Biochemist: How does a small helical protein grip a surface that mixes greasy side chains, which favor burial, with arginines and lysines, which favor water or a countercharge? That is the problem posed by protein E6 from Taupapillomavirus.

The target: MAAVAPSSIGDLSRFFGKPATDIRLDCIFCGNYLTNADKISFDWKALCVVWRVGVPFGVCTKCCEARAHEDCIKHTSCTLESDGVEAFTGKHLSLVPVRCRWCLGLLTCAEKEFSRLRRDPLFLVRKCWRGTCSACLCKQE

The starting 85-residue minibinder: MKKFYEFNEYFAELKEFFKKFKDLEEIDDELADEYIHMMAFLKDAIEYLEELIKRDDVSEEEKEEAREILKEIKELFEEFLKENQ

Predicted complex (target, then binder):
């Protein structure tokens, strides 16, 4: 197995040989360091560290949410309901990766099924589908 | 019907972005956004293809196509990480 460049905070922990709580990681957007809650959220969302000149950066939760919202506004190319997404992709929704338009968290299979039942809009943003996760339902209008 | 044809076009865009990103002295918010979303796409695609290969209701022809694409995605993902580290 070849050494793989670290992409998660868990990878950084192994790479530097210290617990994640001891990893000081700045947000690429605001420059503030990530709290431990931010680190947990970042890895839970399966986001990748941004490497700049040998220095890793993360994304804090507040910036992640702000940037996800702006990205959805700027880069949506179409909007479909779940049945439309299935027709467009040729795949059952359970096999389509969908991230939250508000927070970038990956939707679980249950969350995708609830999106279908609610007839939520799903947005094609940069070739990736966005919906609304359970935690962000209050933001949907 | 080719279920994976969209990856070929998107790979060209990803490789072009990688070259642009590597050459820039400064990264603005838009480039950082693009990097984050491209890497998330690659991770999501890897997970999807690995799941698809394991399914009993997928033909061997489709699984073979998925394995070829998965190899390309993993190589691209590691190249991005290595070249930007």
């Amino acid at each position: 197995m070849a050494a793989v460049a670290p992409s998660s905070i868990g990878d950084l922990s192994r790479f530097f040989g210290k617990p994640a709580t001891d990893i000081r990681l700045d947000c690429i957007f605001c420059g503030n360091y990530l709290t431990n809650a931010d680190k947990i959220s970042f890895d839970w969302k399966a986001l990748c560290v941004v490497w700049r000149v040998g220095v890793p950066f993360g994304v804090c939760t507040k910036c992640c949410e702000a940037r996800a919202h702006e990205d959805c506004i700027k880069h949506t190319s179409c909007t479909l309901e779940s049945d439309g997404v299935e027709a467009f992709t040729g795949k059952h929704l359970s096999l389509v990766p969908v991230r939250c338009r508000w927070c970038l968290g990956l939707l679980t299979c249950a969350e995708k099924e609830f999106s279908r039942l609610r007839r939520d809009p799903l947005f094609l943003v940069r070739k990736c589908w966005r919906g609304t996760c359970s935690a962000c339902l209050c933001k949907q209008e | 019907m080719k279920k994976f044809y969209e990856f070929n076009e998107y790979f060209a865009e990803l490789k072009e972005f990688f070259k642009k990103f590597k050459d820039l002295e400064e990264i603005d918010d838009e480039l950082a956004d693009e990097y984050i979303h491209m890497m998330a796409f690659l991770k999501d695609a890897i997970e999807y293809l690995e799941e698809l290969i394991k399914r009993d209701d997928v033909s061997e022809e489709e699984k073979e196509e998925a394995r070829e694409i998965l190899k390309e995605i993993k190589e691209l993902f590691e190249e991005f990480l290595k070249e930007n580290q």

Structural biologist: Every structure and outcome here is computed, with no measured affinity behind it. The binder's second helix lies across the target, flanked by contacts from its first and third helices. Each trial is compared with the working design, the best so far.

Biochemist: Does changing the binder's Met39 to His undermine what the working design does well?

Structural biologist: Yes, severely, the prediction says. Both side chains reach the target's Cys48 from helix 2, but the binder's Phe77 and Leu81 lose their contacts. A rigid, polar ring probably fits this spot less well than flexible methionine.

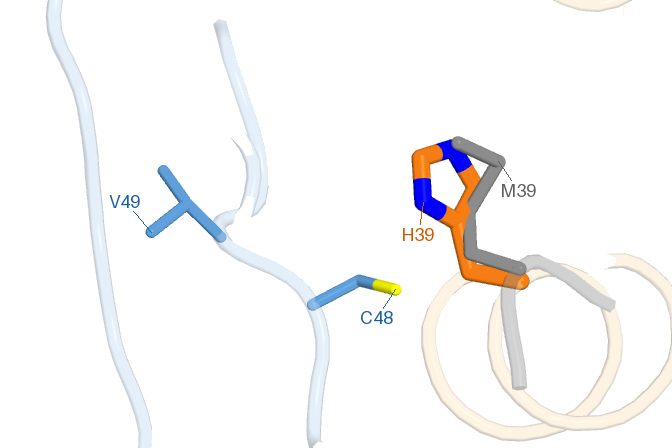
Met39 to His near the target's Cys48 and Val49, with the old side chain gray, the new one orange and target residues blue. The close-ups each come from a single predicted structure, whose polar contacts are dashed; only those that persist from model to model count as bonds in the text.

Biochemist: Which way does predicted affinity move with Met1 to Pro?

Structural biologist: It stays put. Neither residue, at the binder's N-terminal tip, keeps hold of the target, and we retain Met1.

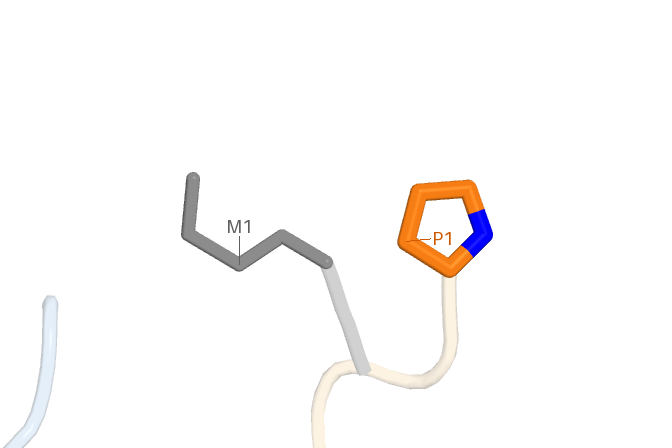
Met1 to Pro, with no target residue close enough to draw.

Biochemist: With Glu13 to Met, Tyr35 to Trp and Asn84 to Gly, is modelled binding tightened or loosened?

Structural biologist: Loosened greatly. In helix 1, Met13 trades a salt bridge to the target's Lys127 for simple packing. Trp35 in helix 2 still meets the target's Val50, but Gly84 in helix 3 only grazes Trp51, where asparagine rested. The blame cannot be divided.

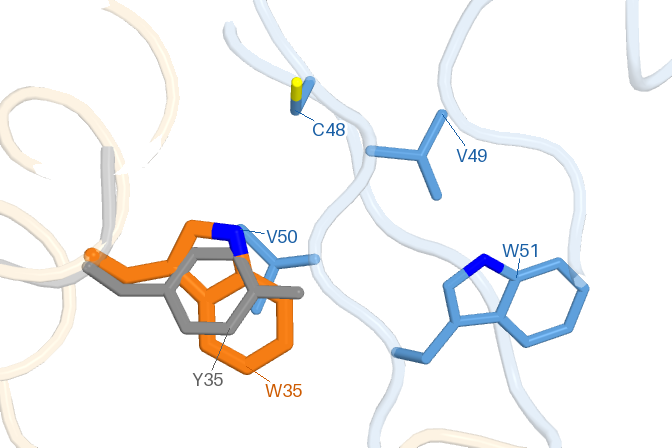
Tyr35 to Trp beside the target's Cys48, Val49, Val50 and Trp51.

Biochemist: Would Phe77 to Leu make a stronger or weaker predicted binder?

Structural biologist: Weaker. Phenylalanine reaches from helix 3 to the target's Cys48, while leucine finds no lasting contact, and the binder's Leu81 and Gln85 also let go. Being hydrophobic seems insufficient without the ring's reach.

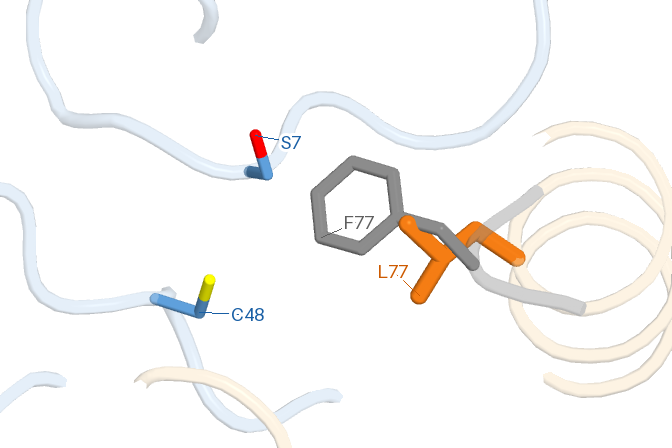
Phe77 to Leu near the target's Ser7 and Cys48.

Biochemist: Do Tyr35 to Arg, Phe41 to Tyr and Arg55 to Lys undermine the working design?

Structural biologist: Yes, in the prediction. Yet Arg35 keeps the target's Val50 and adds a hydrogen bond to its Trp51 backbone, Tyr41 in helix 2 adds the target's Lys127 to Cys128, and Lys55 in a loop still meets its Leu95. These contacts don't explain the decline.

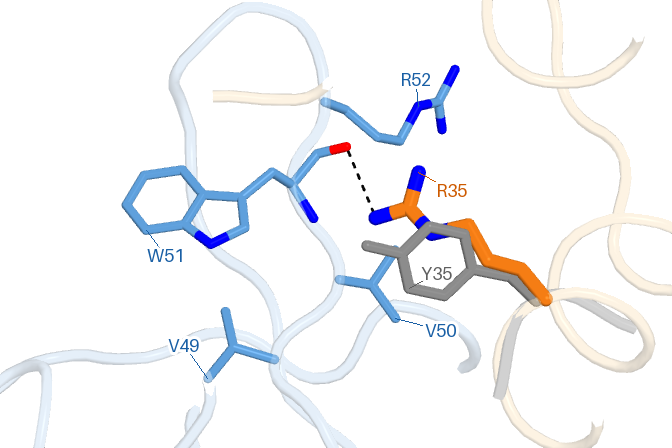
Tyr35 to Arg beside the target's Val50, Trp51 and Arg52.

Biochemist: Where does predicted affinity go with Met39 to Glu?

Structural biologist: Sharply downward. The complex has no reliable modelled arrangement, so I cannot describe new contacts. With histidine also faring badly, I infer that the space beside the target's Cys48 disfavors polar groups.

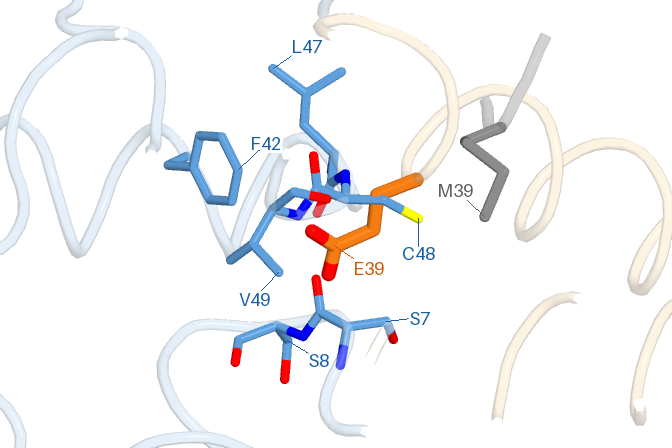
Met39 to Glu, laid onto the earlier design's pose, near the target's Leu47, Cys48 and Val49.

Biochemist: Does Phe21 to Tyr tighten or loosen modelled binding?

Structural biologist: It tightens it, and Tyr21 enters the working design. Phenylalanine in helix 1 only brushed the target's Val50 and Trp51. Tyrosine hydrogen-bonds to the Trp51 backbone, lies against Arg52 and bonds to it through its own backbone. The binder's Tyr35 and Asn84 also gain backbone partners, though Asp29 loses its salt bridge. The added hydroxyl probably helps fasten the edge of this target strand.

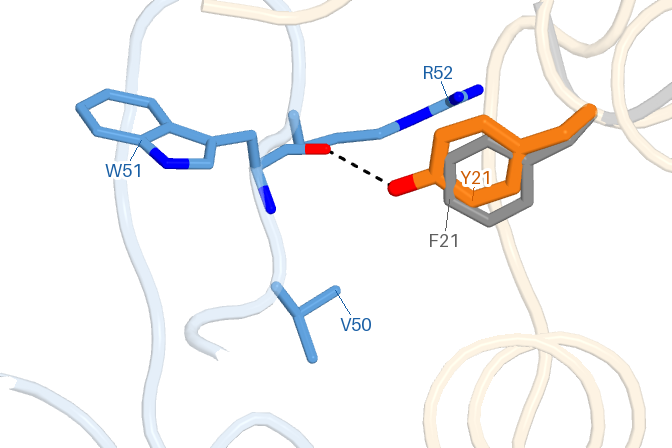
Phe21 to Tyr beside the target's Val50, Trp51 and Arg52.

Biochemist: Is the predicted binder stronger or weaker with Tyr35 to Phe, Ala40 to Asp and Glu78 to Asp?

Structural biologist: Much weaker. Phe35 keeps the target's Val50 but lacks the hydroxyl that bonded to the Val49 and Trp51 backbone. Asp40 in helix 2 gains a salt bridge to the target's Arg99, and Asp78 in helix 3 shifts from its Val4 to Ala2. I suspect the missing hydroxyl, but it isn't tested alone.

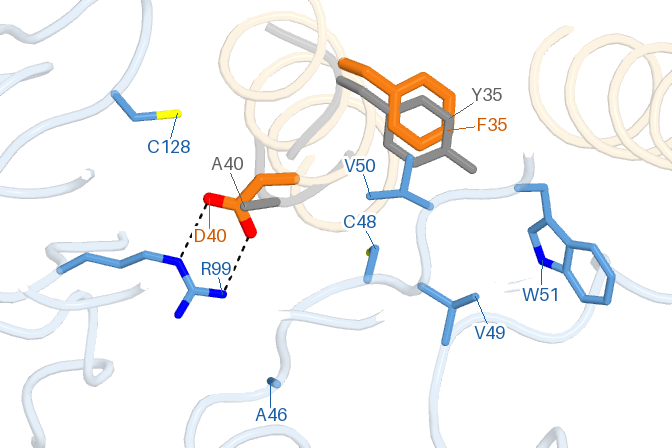
Tyr35 to Phe and Ala40 to Asp, with the target's Val49, Val50, Trp51 and Arg99.

Biochemist: Do Glu6 to Asn, Asp29 to Glu and Lys43 to Leu undermine anything?

Structural biologist: No, predicted binding keeps pace, and none is adopted. Near the N-terminus, Asn6 drops a faint contact with the target's Lys91. In helix 2, Glu29 gains a salt bridge to the target's Arg67, while Leu43 merely skims Ala46 and Cys48, where lysine packed. Gains and losses may cancel.

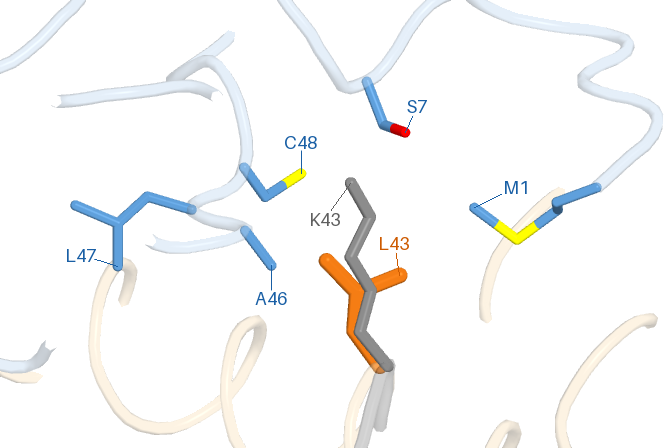
Lys43 to Leu near the target's Ala46, Leu47 and Cys48.

Biochemist: Which direction does predicted affinity take with Lys3 to Gln?

Structural biologist: Neither. This residue in the N-terminal loop has no persistent target contact either way, and Lys3 stays.

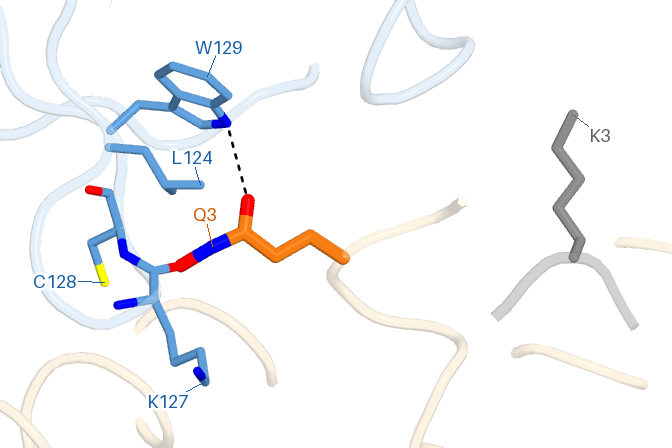
Lys3 to Gln, with the old binder laid onto the new pose, near the target's Lys127, Cys128 and Trp129.

Biochemist: With Leu24 to Ile, Phe41 to Ser and Glu47 to Asp, is modelled binding tighter or looser?

Structural biologist: Seemingly neither, so none is kept. Ile24 preserves a loop's backbone hydrogen bond to the target's Arg52, which needs no particular side chain. In helix 2, Ser41 gives up most packing on the target's Lys127 and Cys128, and Asp47 loses a glancing contact with Leu106. A new salt bridge from the binder's Glu9 to Lys127 may compensate.

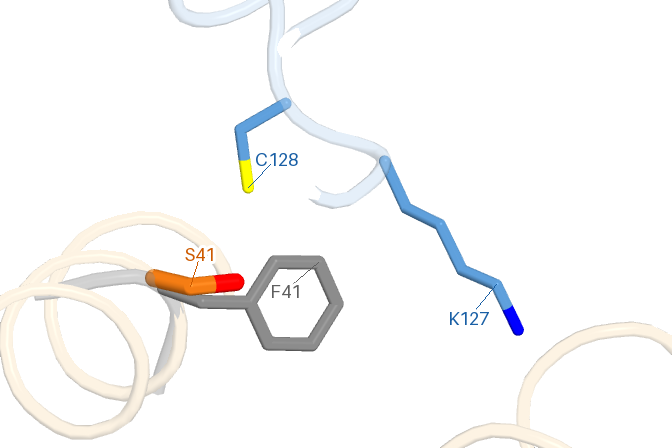
Phe41 to Ser beside the target's Lys127 and Cys128.

Biochemist: Would Ile36 to Val give a stronger or weaker predicted binder?

Structural biologist: A comparable one, and Ile36 stays. Isoleucine in helix 2 nestles against the target's Phe29, Val50 and Val59, whereas the shorter valine hardly reaches the patch. The binder's Asp29 regains its salt bridge, perhaps offsetting that.

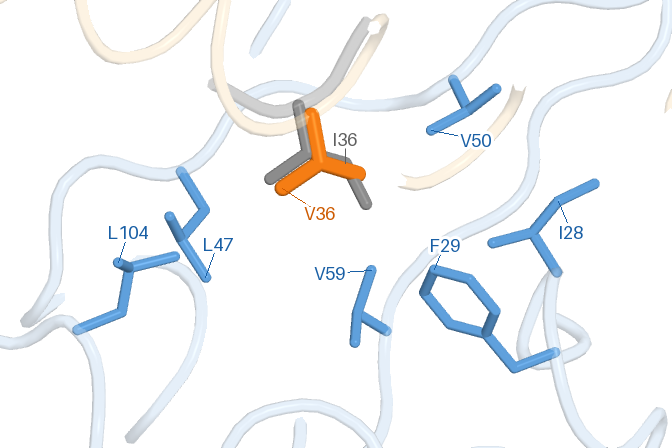
Ile36 to Val among the target's Phe29, Val50, Val59 and Leu104.

Biochemist: Does Phe77 to Asp undermine the working design?

Structural biologist: Yes, the predicted loss is large. Aspartate leaves the target's Ser7 and Cys48 for Val4 and a hydrogen bond to the Ala5 backbone. As with leucine, losing the ring's contact with Cys48 looks costly, and charge may add to the cost.

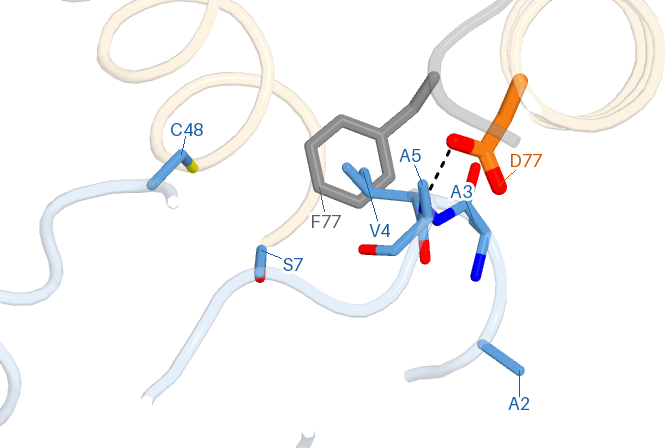
Phe77 to Asp near the target's Val4, Ala5, Ser7 and Cys48.

Biochemist: Which way does predicted affinity move with Leu81 to Glu?

Structural biologist: Downward. Leucine in helix 3 rests on the target's Ala5. Glutamate keeps that, adding Val4 and a hydrogen bond to the Ala5 backbone, but the binder's Phe77 comes away from the target's Ser7 and Cys48. That seems a poor exchange.

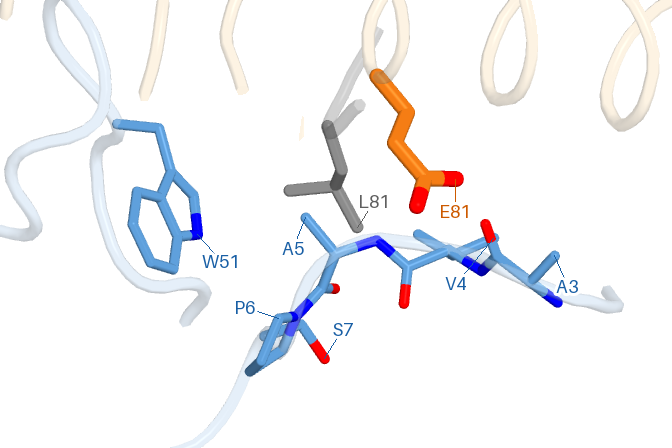
Leu81 to Glu near the target's Val4, Ala5 and Ser7.

Biochemist: Does Asp56 to Glu tighten or loosen modelled binding?

Structural biologist: Apparently neither, and it isn't adopted. Both acids sit in the loop after helix 2 without a stable target partner.

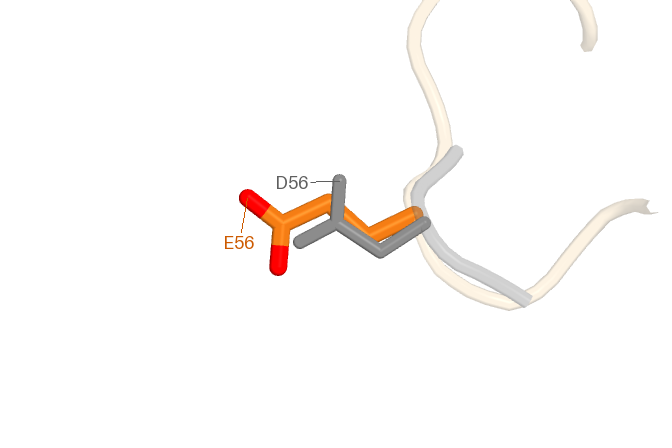
Asp56 to Glu, with no target residue near enough to show.

Biochemist: Is the predicted binder stronger or weaker with Tyr10 to Asp, Ile27 to Glu and Gln85 to Val?

Structural biologist: Far weaker. Asp10 in helix 1 gains a salt bridge to the target's Lys127, and terminal Val85 still meets its Trp51. But Glu27, in the loop before helix 2, largely abandons isoleucine's packing on the target's Ile28 and Arg52, and the binder's Tyr35 loses its bond to Trp51. Disturbing that region may matter, though no replacement is isolated.

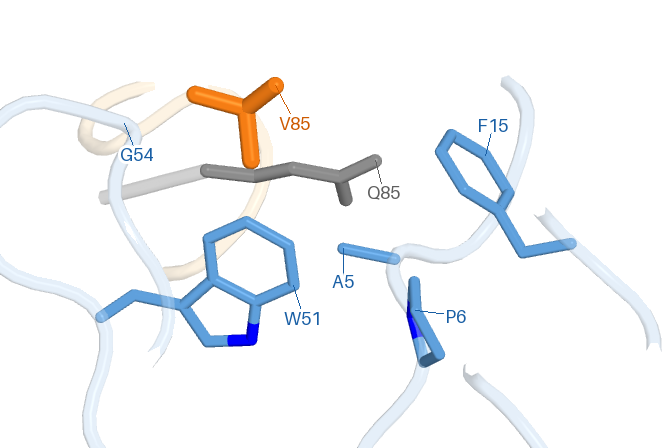
Gln85 to Val near the target's Phe15, Trp51 and Gly54.

Biochemist: Does Leu81 to Ala undermine the working design?

Structural biologist: Yes, by the prediction. Alanine still touches the target's Ala5, but the binder's Phe77 loses Cys48, and Asn84 and Gln85 lose Trp51. Since glutamate also dislodges Phe77, leucine's nonpolar bulk probably helps seat helix 3.

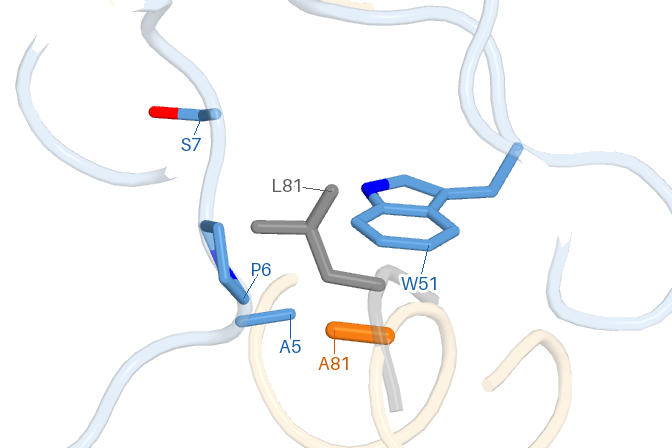
Leu81 to Ala near the target's Ala5, Ser7 and Trp51.

Biochemist: Where does predicted affinity go with Phe41 to Ile?

Structural biologist: Downward. Isoleucine keeps the target's Cys128 but loses its Lys127. Serine loses more packing and is tolerated alongside other replacements, so contact alone doesn't explain this. Isoleucine's branched shape may fit awkwardly.

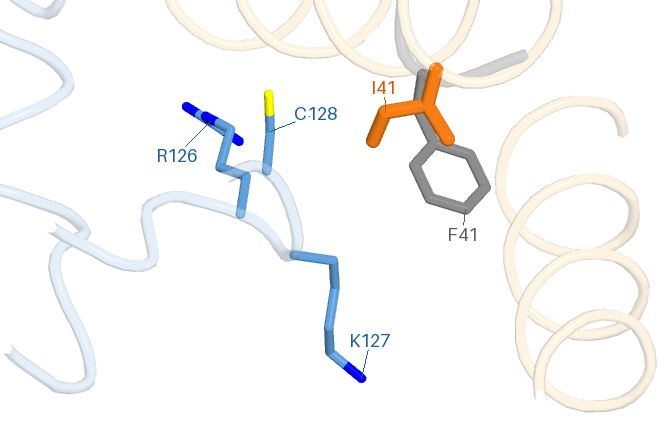
Phe41 to Ile beside the target's Arg126, Lys127 and Cys128.

Biochemist: With Met1 to Pro, Lys3 to Gln and Glu34 to Asp, is modelled binding tightened or loosened?

Structural biologist: Tightened, and all three join the working design. Pro1 remains free, and Gln3 brushes the target's Thr89. In helix 2, Asp34 forms a salt bridge with the target's Arg126, which glutamate scarcely reached. The binder's Asp29 and Glu62 gain bridges to the target's Arg67 and Lys91, while Glu13 loses its own. The first two replacements were neutral singly, which suggests Asp34 matters, but it is never tested alone.

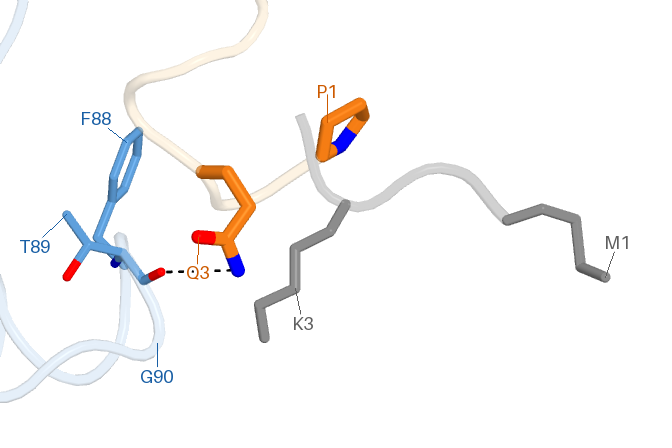
Lys3 to Gln and Met1 to Pro, with the old binder laid onto the new pose, near the target's Phe88, Thr89 and Gly90.

Biochemist: Which design comes out best overall?

Structural biologist: That one, carrying Pro1, Gln3, Tyr21 and Asp34. It is predicted to bind far better than the start, with a confidently modelled interface.

Its sequence: PKQFYEFNEYFAELKEFFKKYKDLEEIDDELADDYIHMMAFLKDAIEYLEELIKRDDVSEEEKEEAREILKEIKELFEEFLKENQ

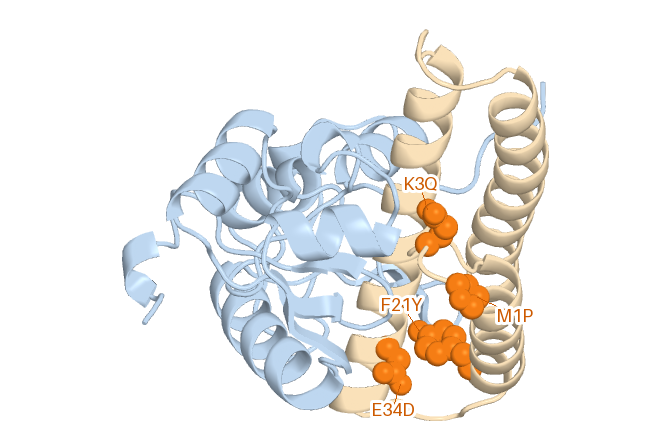
The whole final complex, with the target pale blue, the binder pale orange and side chains that differ from the start as orange spheres.

Biochemist: So what does this target want from a binder?

Structural biologist: The predictions favor nonpolar packing around the target's Cys48, from a methionine at binder position 39 and a phenylalanine at 77, supported by leucine at 81. They favor tyrosine at 21, and probably at 35, for hydrogen bonds to the target's backbone around Trp51. Binder position 36 accepts isoleucine or valine, while 41 prefers phenylalanine to isoleucine.

Around that core, the best model pairs binder acids at 29, 33, 34, 44 and 62 with the target's arginines and Lys91, and the binder's His37 hydrogen-bonds to the target's Asp71 and Arg130, though most of these are untested individually. The predictions argue against polar residues at 39, acids or smaller side chains at 77 and 81, and trusting a new salt bridge or hydrogen bond to repay disturbed packing.